Researcher: The target is an antitermination protein from Pasteurellaceae, possibly just one domain of it.

Target sequence: MRKDFGGLKLTEEQELWVKEWLYKWGAWIRSGRLDKRQVNIIGRLMQSVQPANPQDPICTDEEGLAISIVIDQFFASMDKELHFIVYGYYVNKMTTHRITTLLYDEIQPRLMRGVAGKMAHRKPSHRTVNRYVNERLDLANAIIHELLVKAFIVLRNGCQNAGNIKISY

Starting minibinder, 80 residues: DEEEIEEEAKRMAAEFKKEKTRQANERYEAAKRRAGGGSSAALAMAHFQYELSLAIIDAQVLFRYQLYLRRLRRRRRRRQ

Folding the sequences together gives this model.
Amino acid sequence: MRKDFGGLKLTEEQELWVKEWLYKWGAWIRSGRLDKRQVNIIGRLMQSVQPANPQDPICTDEEGLAISIVIDQFFASMDKELHFIVYGYYVNKMTTHRITTLLYDEIQPRLMRGVAGKMAHRKPSHRTVNRYVNERLDLANAIIHELLVKAFIVLRNGCQNAGNIKISY
Amino acid sequence: DEEEIEEEAKRMAAEFKKEKTRQANERYEAAKRRAGGGSSAALAMAHFQYELSLAIIDAQVLFRYQLYLRRLRRRRRRRQ
Repeated sequence: MRKDFGGLKLTEEQELWVKEWLYKWGAWIRSGRLDKRQVNIIGRLMQSVQPANPQDPICTDEEGLAISIVIDQFFASMDKELHFIVYGYYVNKMTTHRITTLLYDEIQPRLMRGVAGKMAHRKPSHRTVNRYVNERLDLANAIIHELLVKAFIVLRNGCQNAGNIKISY
Repeated sequence: DEEEIEEEAKRMAAEFKKEKTRQANERYEAAKRRAGGGSSAALAMAHFQYELSLAIIDAQVLFRYQLYLRRLRRRRRRRQ
């Protein structure tokens, strides 16, 4: 798999860490604590949002806000499709198969000139699209891991120094 | 030749950073105006969101630099 984010590949420990945070973030969103404007920016398909399960572990409001800012600010300007995949997987708890079907159904077959000039409609197979979705989700986890490390440093410093804002005169 | 490509990609990434930082600064100043100087919690939140935006911009700049390198290297190969 080609690495596009500085050549980073997550260790097993790093992957578990970021997934655990993203599962808690998804549960936090499902609990209704996210600003509705951020949810409405996120995805074209929130076809079924699972009800909040009170026993699901969730992050705090500060953590959830920080994670939402990372995901929404980064992906909305850099990759809207990946933004959709992240929300589908972690917030809506869709399987990659379900996400694949949604993306596959939106692909329009292209009329292409083939051998001997015959025209045929073609598009990638469902299996090809599923492989693509899995690769995209792996990339998203790697990007989000690096960004969450930075975000939590900012959050921790803000909590320790919440009243220590310098004012220029 | 390769040094020239890297310098051009750095310039393009710096322009991207400048514009994104300008936008983040505008959002921060607007958030401070909305706080009106009356709420330290609102000011702390505005500062937190600003600092996080700067960290995200740094990551975006890294991706843009790699994108620009690929484009410039591909263009060089076509000319050779």

Where do they meet?

Modeller: The binder's second helix lies along a largely hydrophobic, helical surface that includes target A66, I69, V70, F74, M78, L147 and V154. All structures and binding effects here come from calculation, not experiment. Each variant is made from and compared with the template, the best design so far. Substitutions are in the binder's second helix unless noted.

Researcher: What about Q to K at position 60 with F to V at position 63?

Modeller: Both original residues touch target F74 and M78; Q60 also hydrogen-bonds to target S77, and F63 reaches target F5 and I143. The pair is predicted to weaken binding. The variant cannot be placed reliably, so lost packing is only a possible cause.

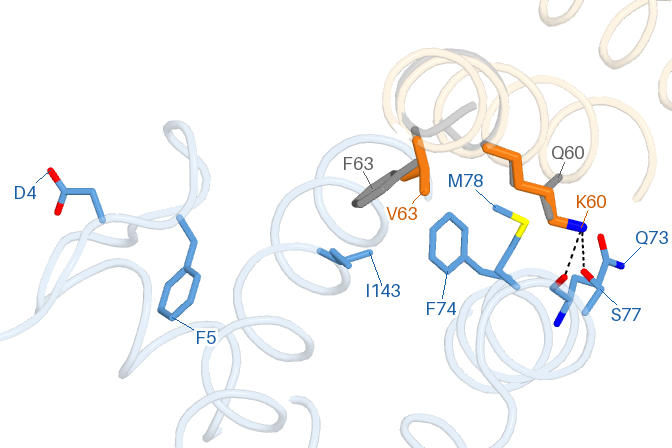
Q to K at position 60 and F to V at position 63, with old side chains gray, new ones orange and target residues, including F74, S77 and M78, blue. These views use one predicted model apiece and draw its polar contacts as dashes; the text follows the consensus of the predictions, so the two can differ.

Researcher: And F to M at position 48 with Q to Y at position 60?

Modeller: F48 rests against target A66, V154 and L155, while Q60 has the contacts just described. This variant is expected to reduce affinity. Its position on the target is uncertain, and neither substitution can be blamed alone.

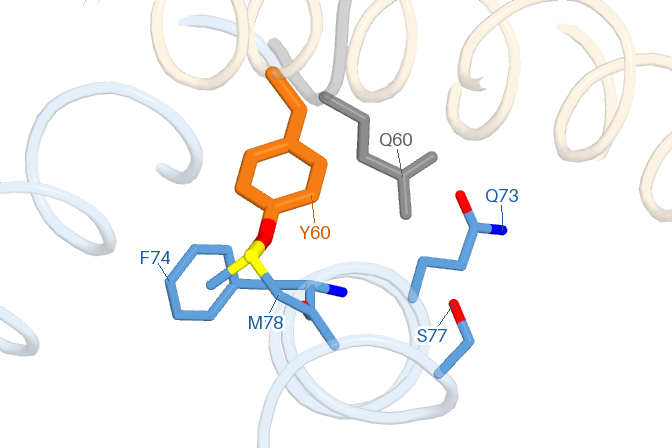
Q to Y at position 60, beside target Q73, F74, S77 and M78.

Researcher: L to A at position 52, together with A to V at position 59?

Modeller: L52 sits among target A66, I69, V70 and A151; A59 meets target F74 and L147. The variant is predicted to bind more weakly. No dependable arrangement emerges, though shortening the leucine could leave a hydrophobic gap.

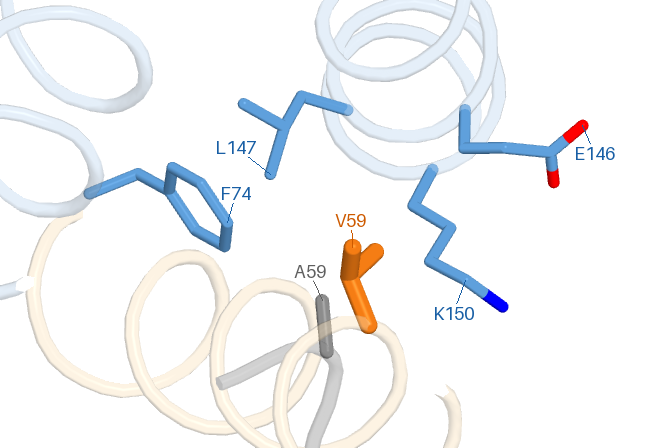
A to V at position 59, near target F74, E146, L147 and K150.

Researcher: What does L to R at position 62 do?

Modeller: L62 has no lasting contact with the target. Arginine is predicted to strengthen binding, and this variant becomes the template. R62 forms a salt bridge with target E146, which probably outweighs repulsion from nearby target K150. Binder F16 and R64 also gain contact with target M78, and binder Q60 hydrogen-bonds to the backbone of target F74.

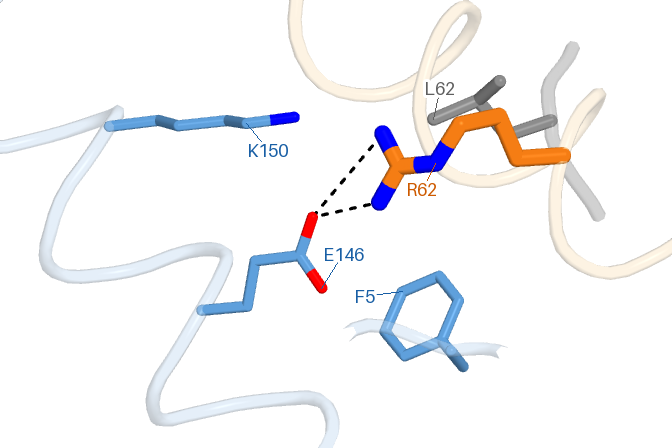
L to R at position 62, with target F5, E146 and K150.

Researcher: How about A to T at position 41 and I to W at position 56?

Modeller: A41 makes no consistent contact, whereas I56 nestles against target I69, V70, Q73 and F74. Together they are predicted to impair binding severely. There is no trustworthy pose; tryptophan may be too bulky here, but its effect is not isolated.

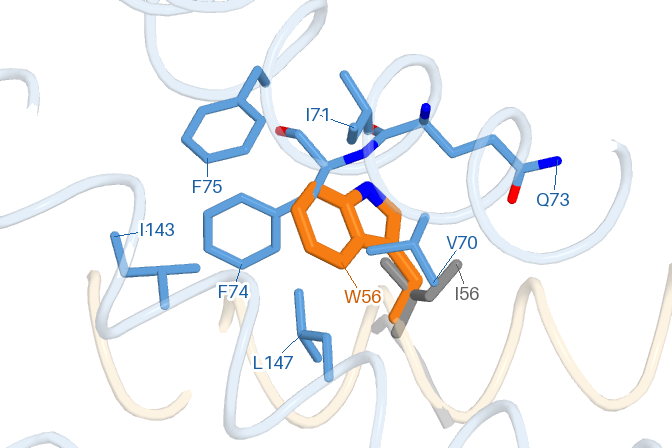
I to W at position 56, overlaid on the template's pose near target V70, Q73 and F74.

Researcher: F to R at position 63?

Modeller: F63 touches target F5, F74, M78 and I143. Predicted binding is essentially unchanged, so the template stays. R63 keeps only target F74, while binder L52 picks up target V70. Arginine's long hydrocarbon stem may partly replace the ring, though the contacts don't fully explain this tolerance.

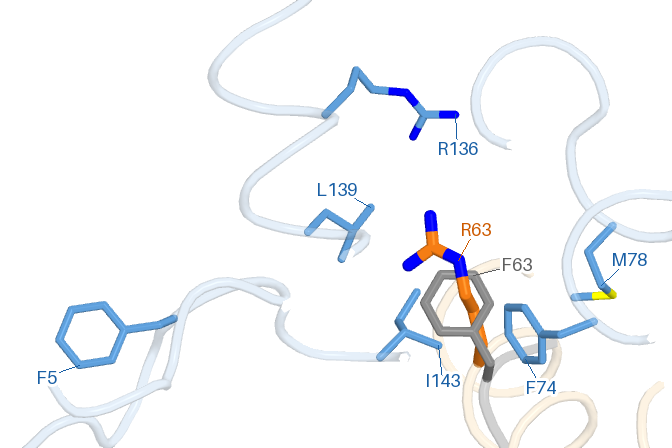
F to R at position 63, among target F5, F74, M78 and I143.

Researcher: What happens with R to A at position 62?

Modeller: R62 pairs with target E146, close to target K150. Alanine is expected to reduce affinity. It touches target M1, as does binder Q66, but the salt bridge disappears, along with binder Q60's bond to the target F74 backbone. The new contacts apparently don't compensate.

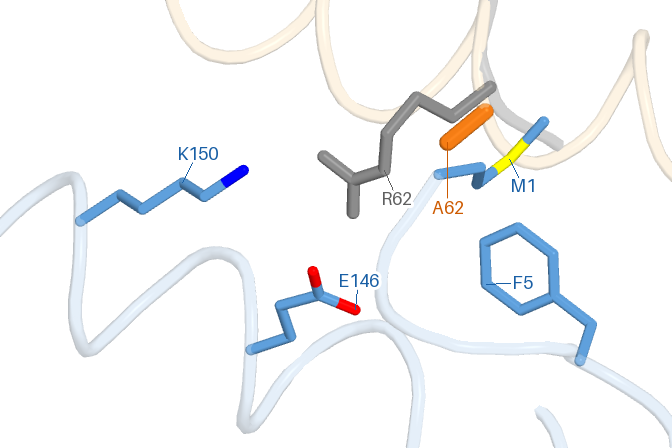
R to A at position 62, with target M1, E146 and K150.

Researcher: And R to M at position 62?

Modeller: Replacing that same salt-bridging arginine with methionine is predicted to weaken binding. M62 finds no stable partner, suggesting that length without charge is insufficient.

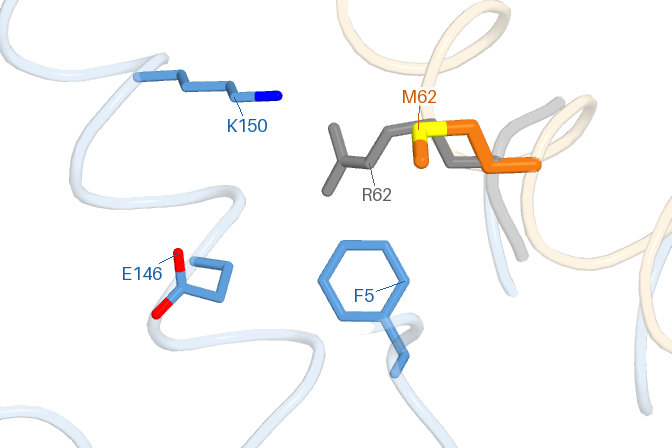
R to M at position 62, near target E146 and K150.

Researcher: R to E at position 62?

Modeller: This reverses the charge that pairs with target E146, and is predicted to impair binding. E62 settles on nothing, not even target K150. Since leucine, alanine, methionine and glutamate all trail arginine, the salt bridge is its likeliest advantage.

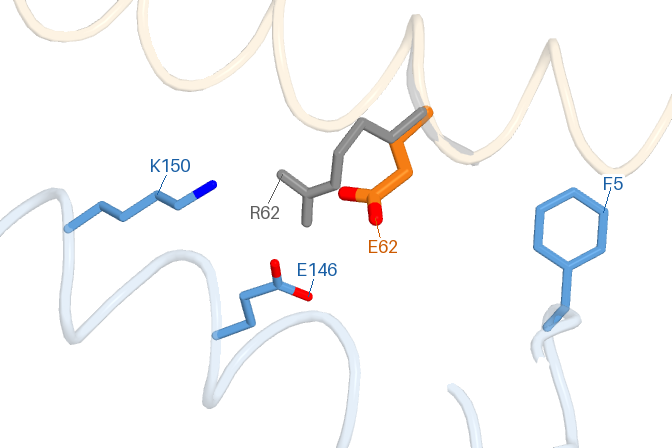
R to E at position 62, beside target E146 and K150.

Researcher: What of F to L at position 16 with L to K at position 52?

Modeller: F16, in the first helix, touches target M78; L52 contacts target A66, I69 and A151. This variant is predicted to bind far more weakly. Its placement is unresolved. Burying lysine's charge among nonpolar residues could be costly, although the other substitution may contribute.

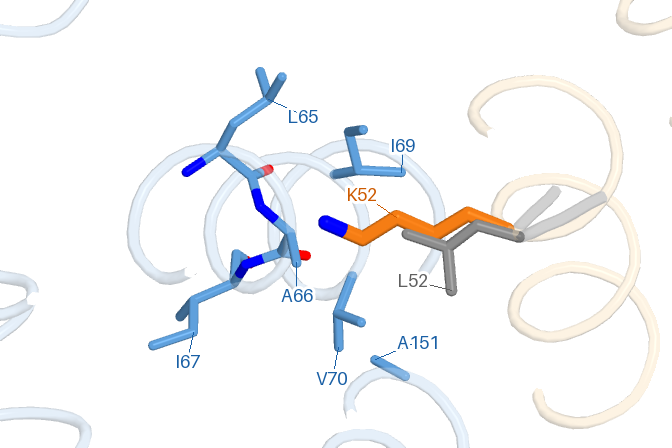
L to K at position 52, overlaid on the template's pose near target A66, I69 and A151.

Researcher: A to V at position 59 with Q to I at position 60?

Modeller: In this template, A59 touches target F5. Q60 lies against target F74 and M78, hydrogen-bonding to the target's S77 and its backbone at Q73 and F74. The pair is expected to enhance affinity greatly, and both substitutions enter the template.

The binder shifts. V59 meets target F74, E146, L147 and K150, while I60 covers target F74 and M78. Binder L52 gains target V70, and binder F63 gains target L8. Binder I56 trades target I69 and F74 for L147, and binder F16 leaves target M78. A closer hydrophobic fit probably outweighs the lost hydrogen bonds. Neither substitution earns sole credit, and V59's earlier setback alongside A52 suggests that context matters.

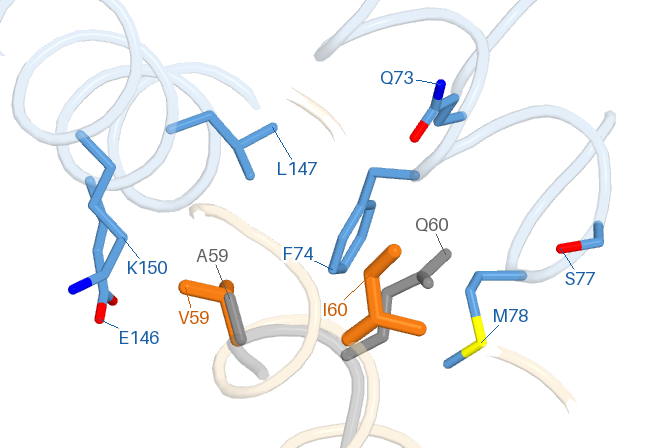
A to V at position 59 and Q to I at position 60, with target F74, M78 and L147.

Researcher: How about F to M at position 63 and R to V at position 70?

Modeller: F63 now contacts target F5, L8, F74 and I143, and binder R70 leans on target F5. These substitutions are predicted to weaken binding. M63 keeps the ring's partners except target I143, and binder V70 has no steady partner. Either loss might matter.

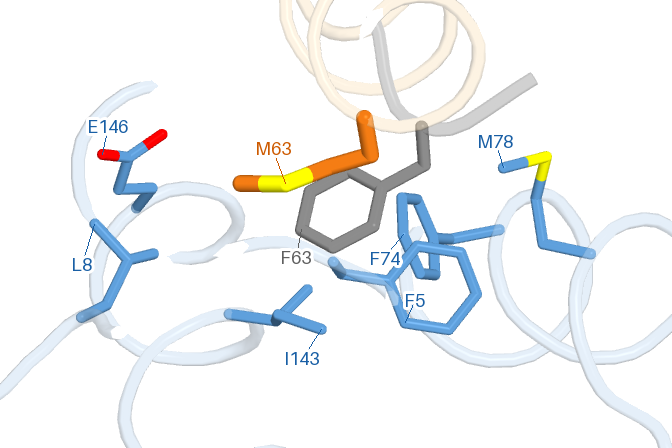
F to M at position 63, among target F5, L8, F74 and I143.

Researcher: And F to V at position 63 with R to A at position 70?

Modeller: Starting from those same contacts, this pair is expected to reduce affinity sharply. V63 touches target F5, F74 and M78 but misses L8 and I143, and binder A70 makes no lasting contact. The shorter side chains probably cover this patch less well.

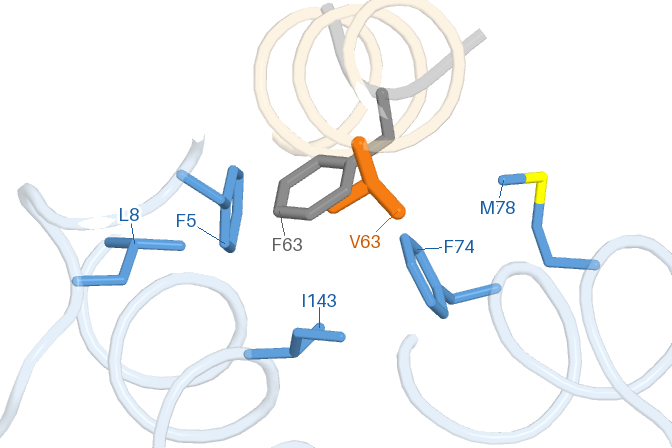
F to V at position 63, with target F5, L8, F74, M78 and I143.

Researcher: N to D at position 25 plus I to Y at position 60?

Modeller: N25, in the first helix, has no regular target partner; I60 touches target F74 and M78. The variant is predicted to bind more weakly. D25 stays unengaged, while Y60 retains isoleucine's partners and hydrogen-bonds to the target backbone at Q73 and F74. Binder Q66 gains target G6, but binder F63 loses target L8. Tyrosine's bulk may disturb nearby packing, though neither variant containing it isolates that effect.

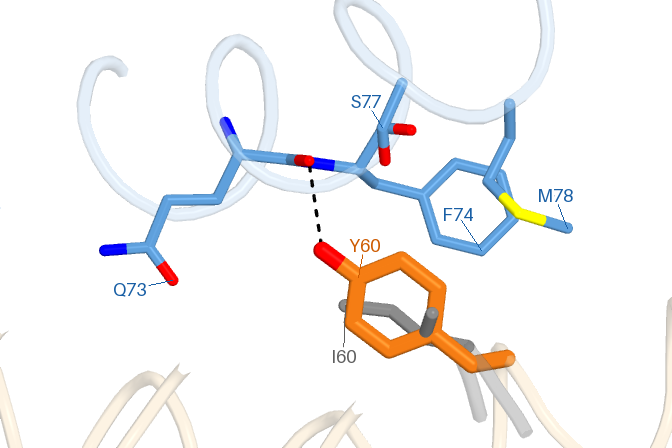
I to Y at position 60, beside target Q73, F74, S77 and M78.

Researcher: What about Q to L at position 66?

Modeller: Q66 rests on target F5. Expected affinity stays about level, so the template keeps glutamine. Leucine touches the same residue, suggesting that extra hydrophobicity adds little here.

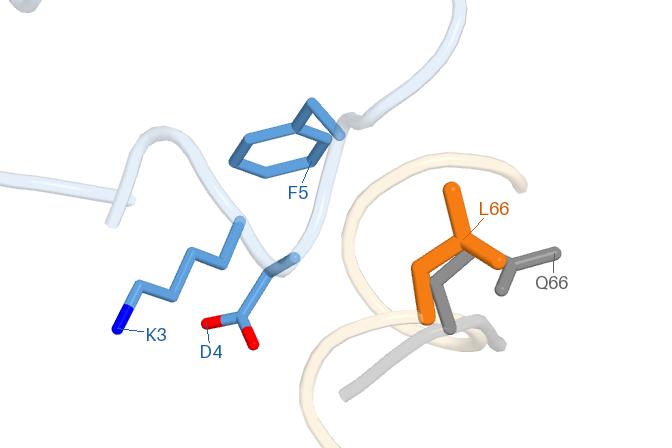
Q to L at position 66, near target K3, D4 and F5.

Researcher: Which design is best overall?

Modeller: The one combining A to V at position 59, Q to I at position 60 and L to R at position 62. It is predicted to bind far more tightly than the starting design, with a confidently modelled interface.

Final sequence: DEEEIEEEAKRMAAEFKKEKTRQANERYEAAKRRAGGGSSAALAMAHFQYELSLAIIDVIVRFRYQLYLRRLRRRRRRRQ

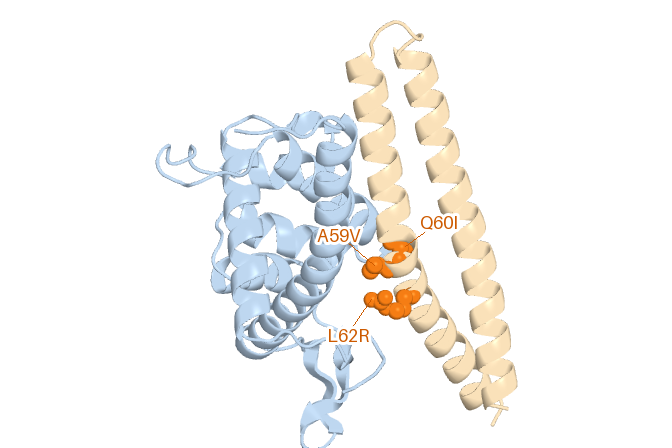
The whole final complex, with the target pale blue, the binder pale orange and side chains that differ from the start as orange spheres.

Researcher: What does this target want from a binder?

Modeller: The predictions favor a helix with a continuous hydrophobic face. Binder M45, F48, L52 and I56 cover the patch around target L65, A66, V70 and V154, with binder S53 hydrogen-bonding to target Q73. Branched, nonpolar V59 and I60 together suit target F74, M78 and L147, and arginine at position 62 pairs with target E146. Binder F63 spans target F5, L8, F74 and I143, although arginine is tolerated there in an earlier template. Binder Q66, L67 and R70 gather around target F5.

The predictions disfavor removing or reversing the positive charge at 62. Less certainly, because these substitutions come in pairs, they argue against alanine or lysine at 52, tryptophan at 56, lysine or tyrosine at 60, and shrinking 63 and 70 together.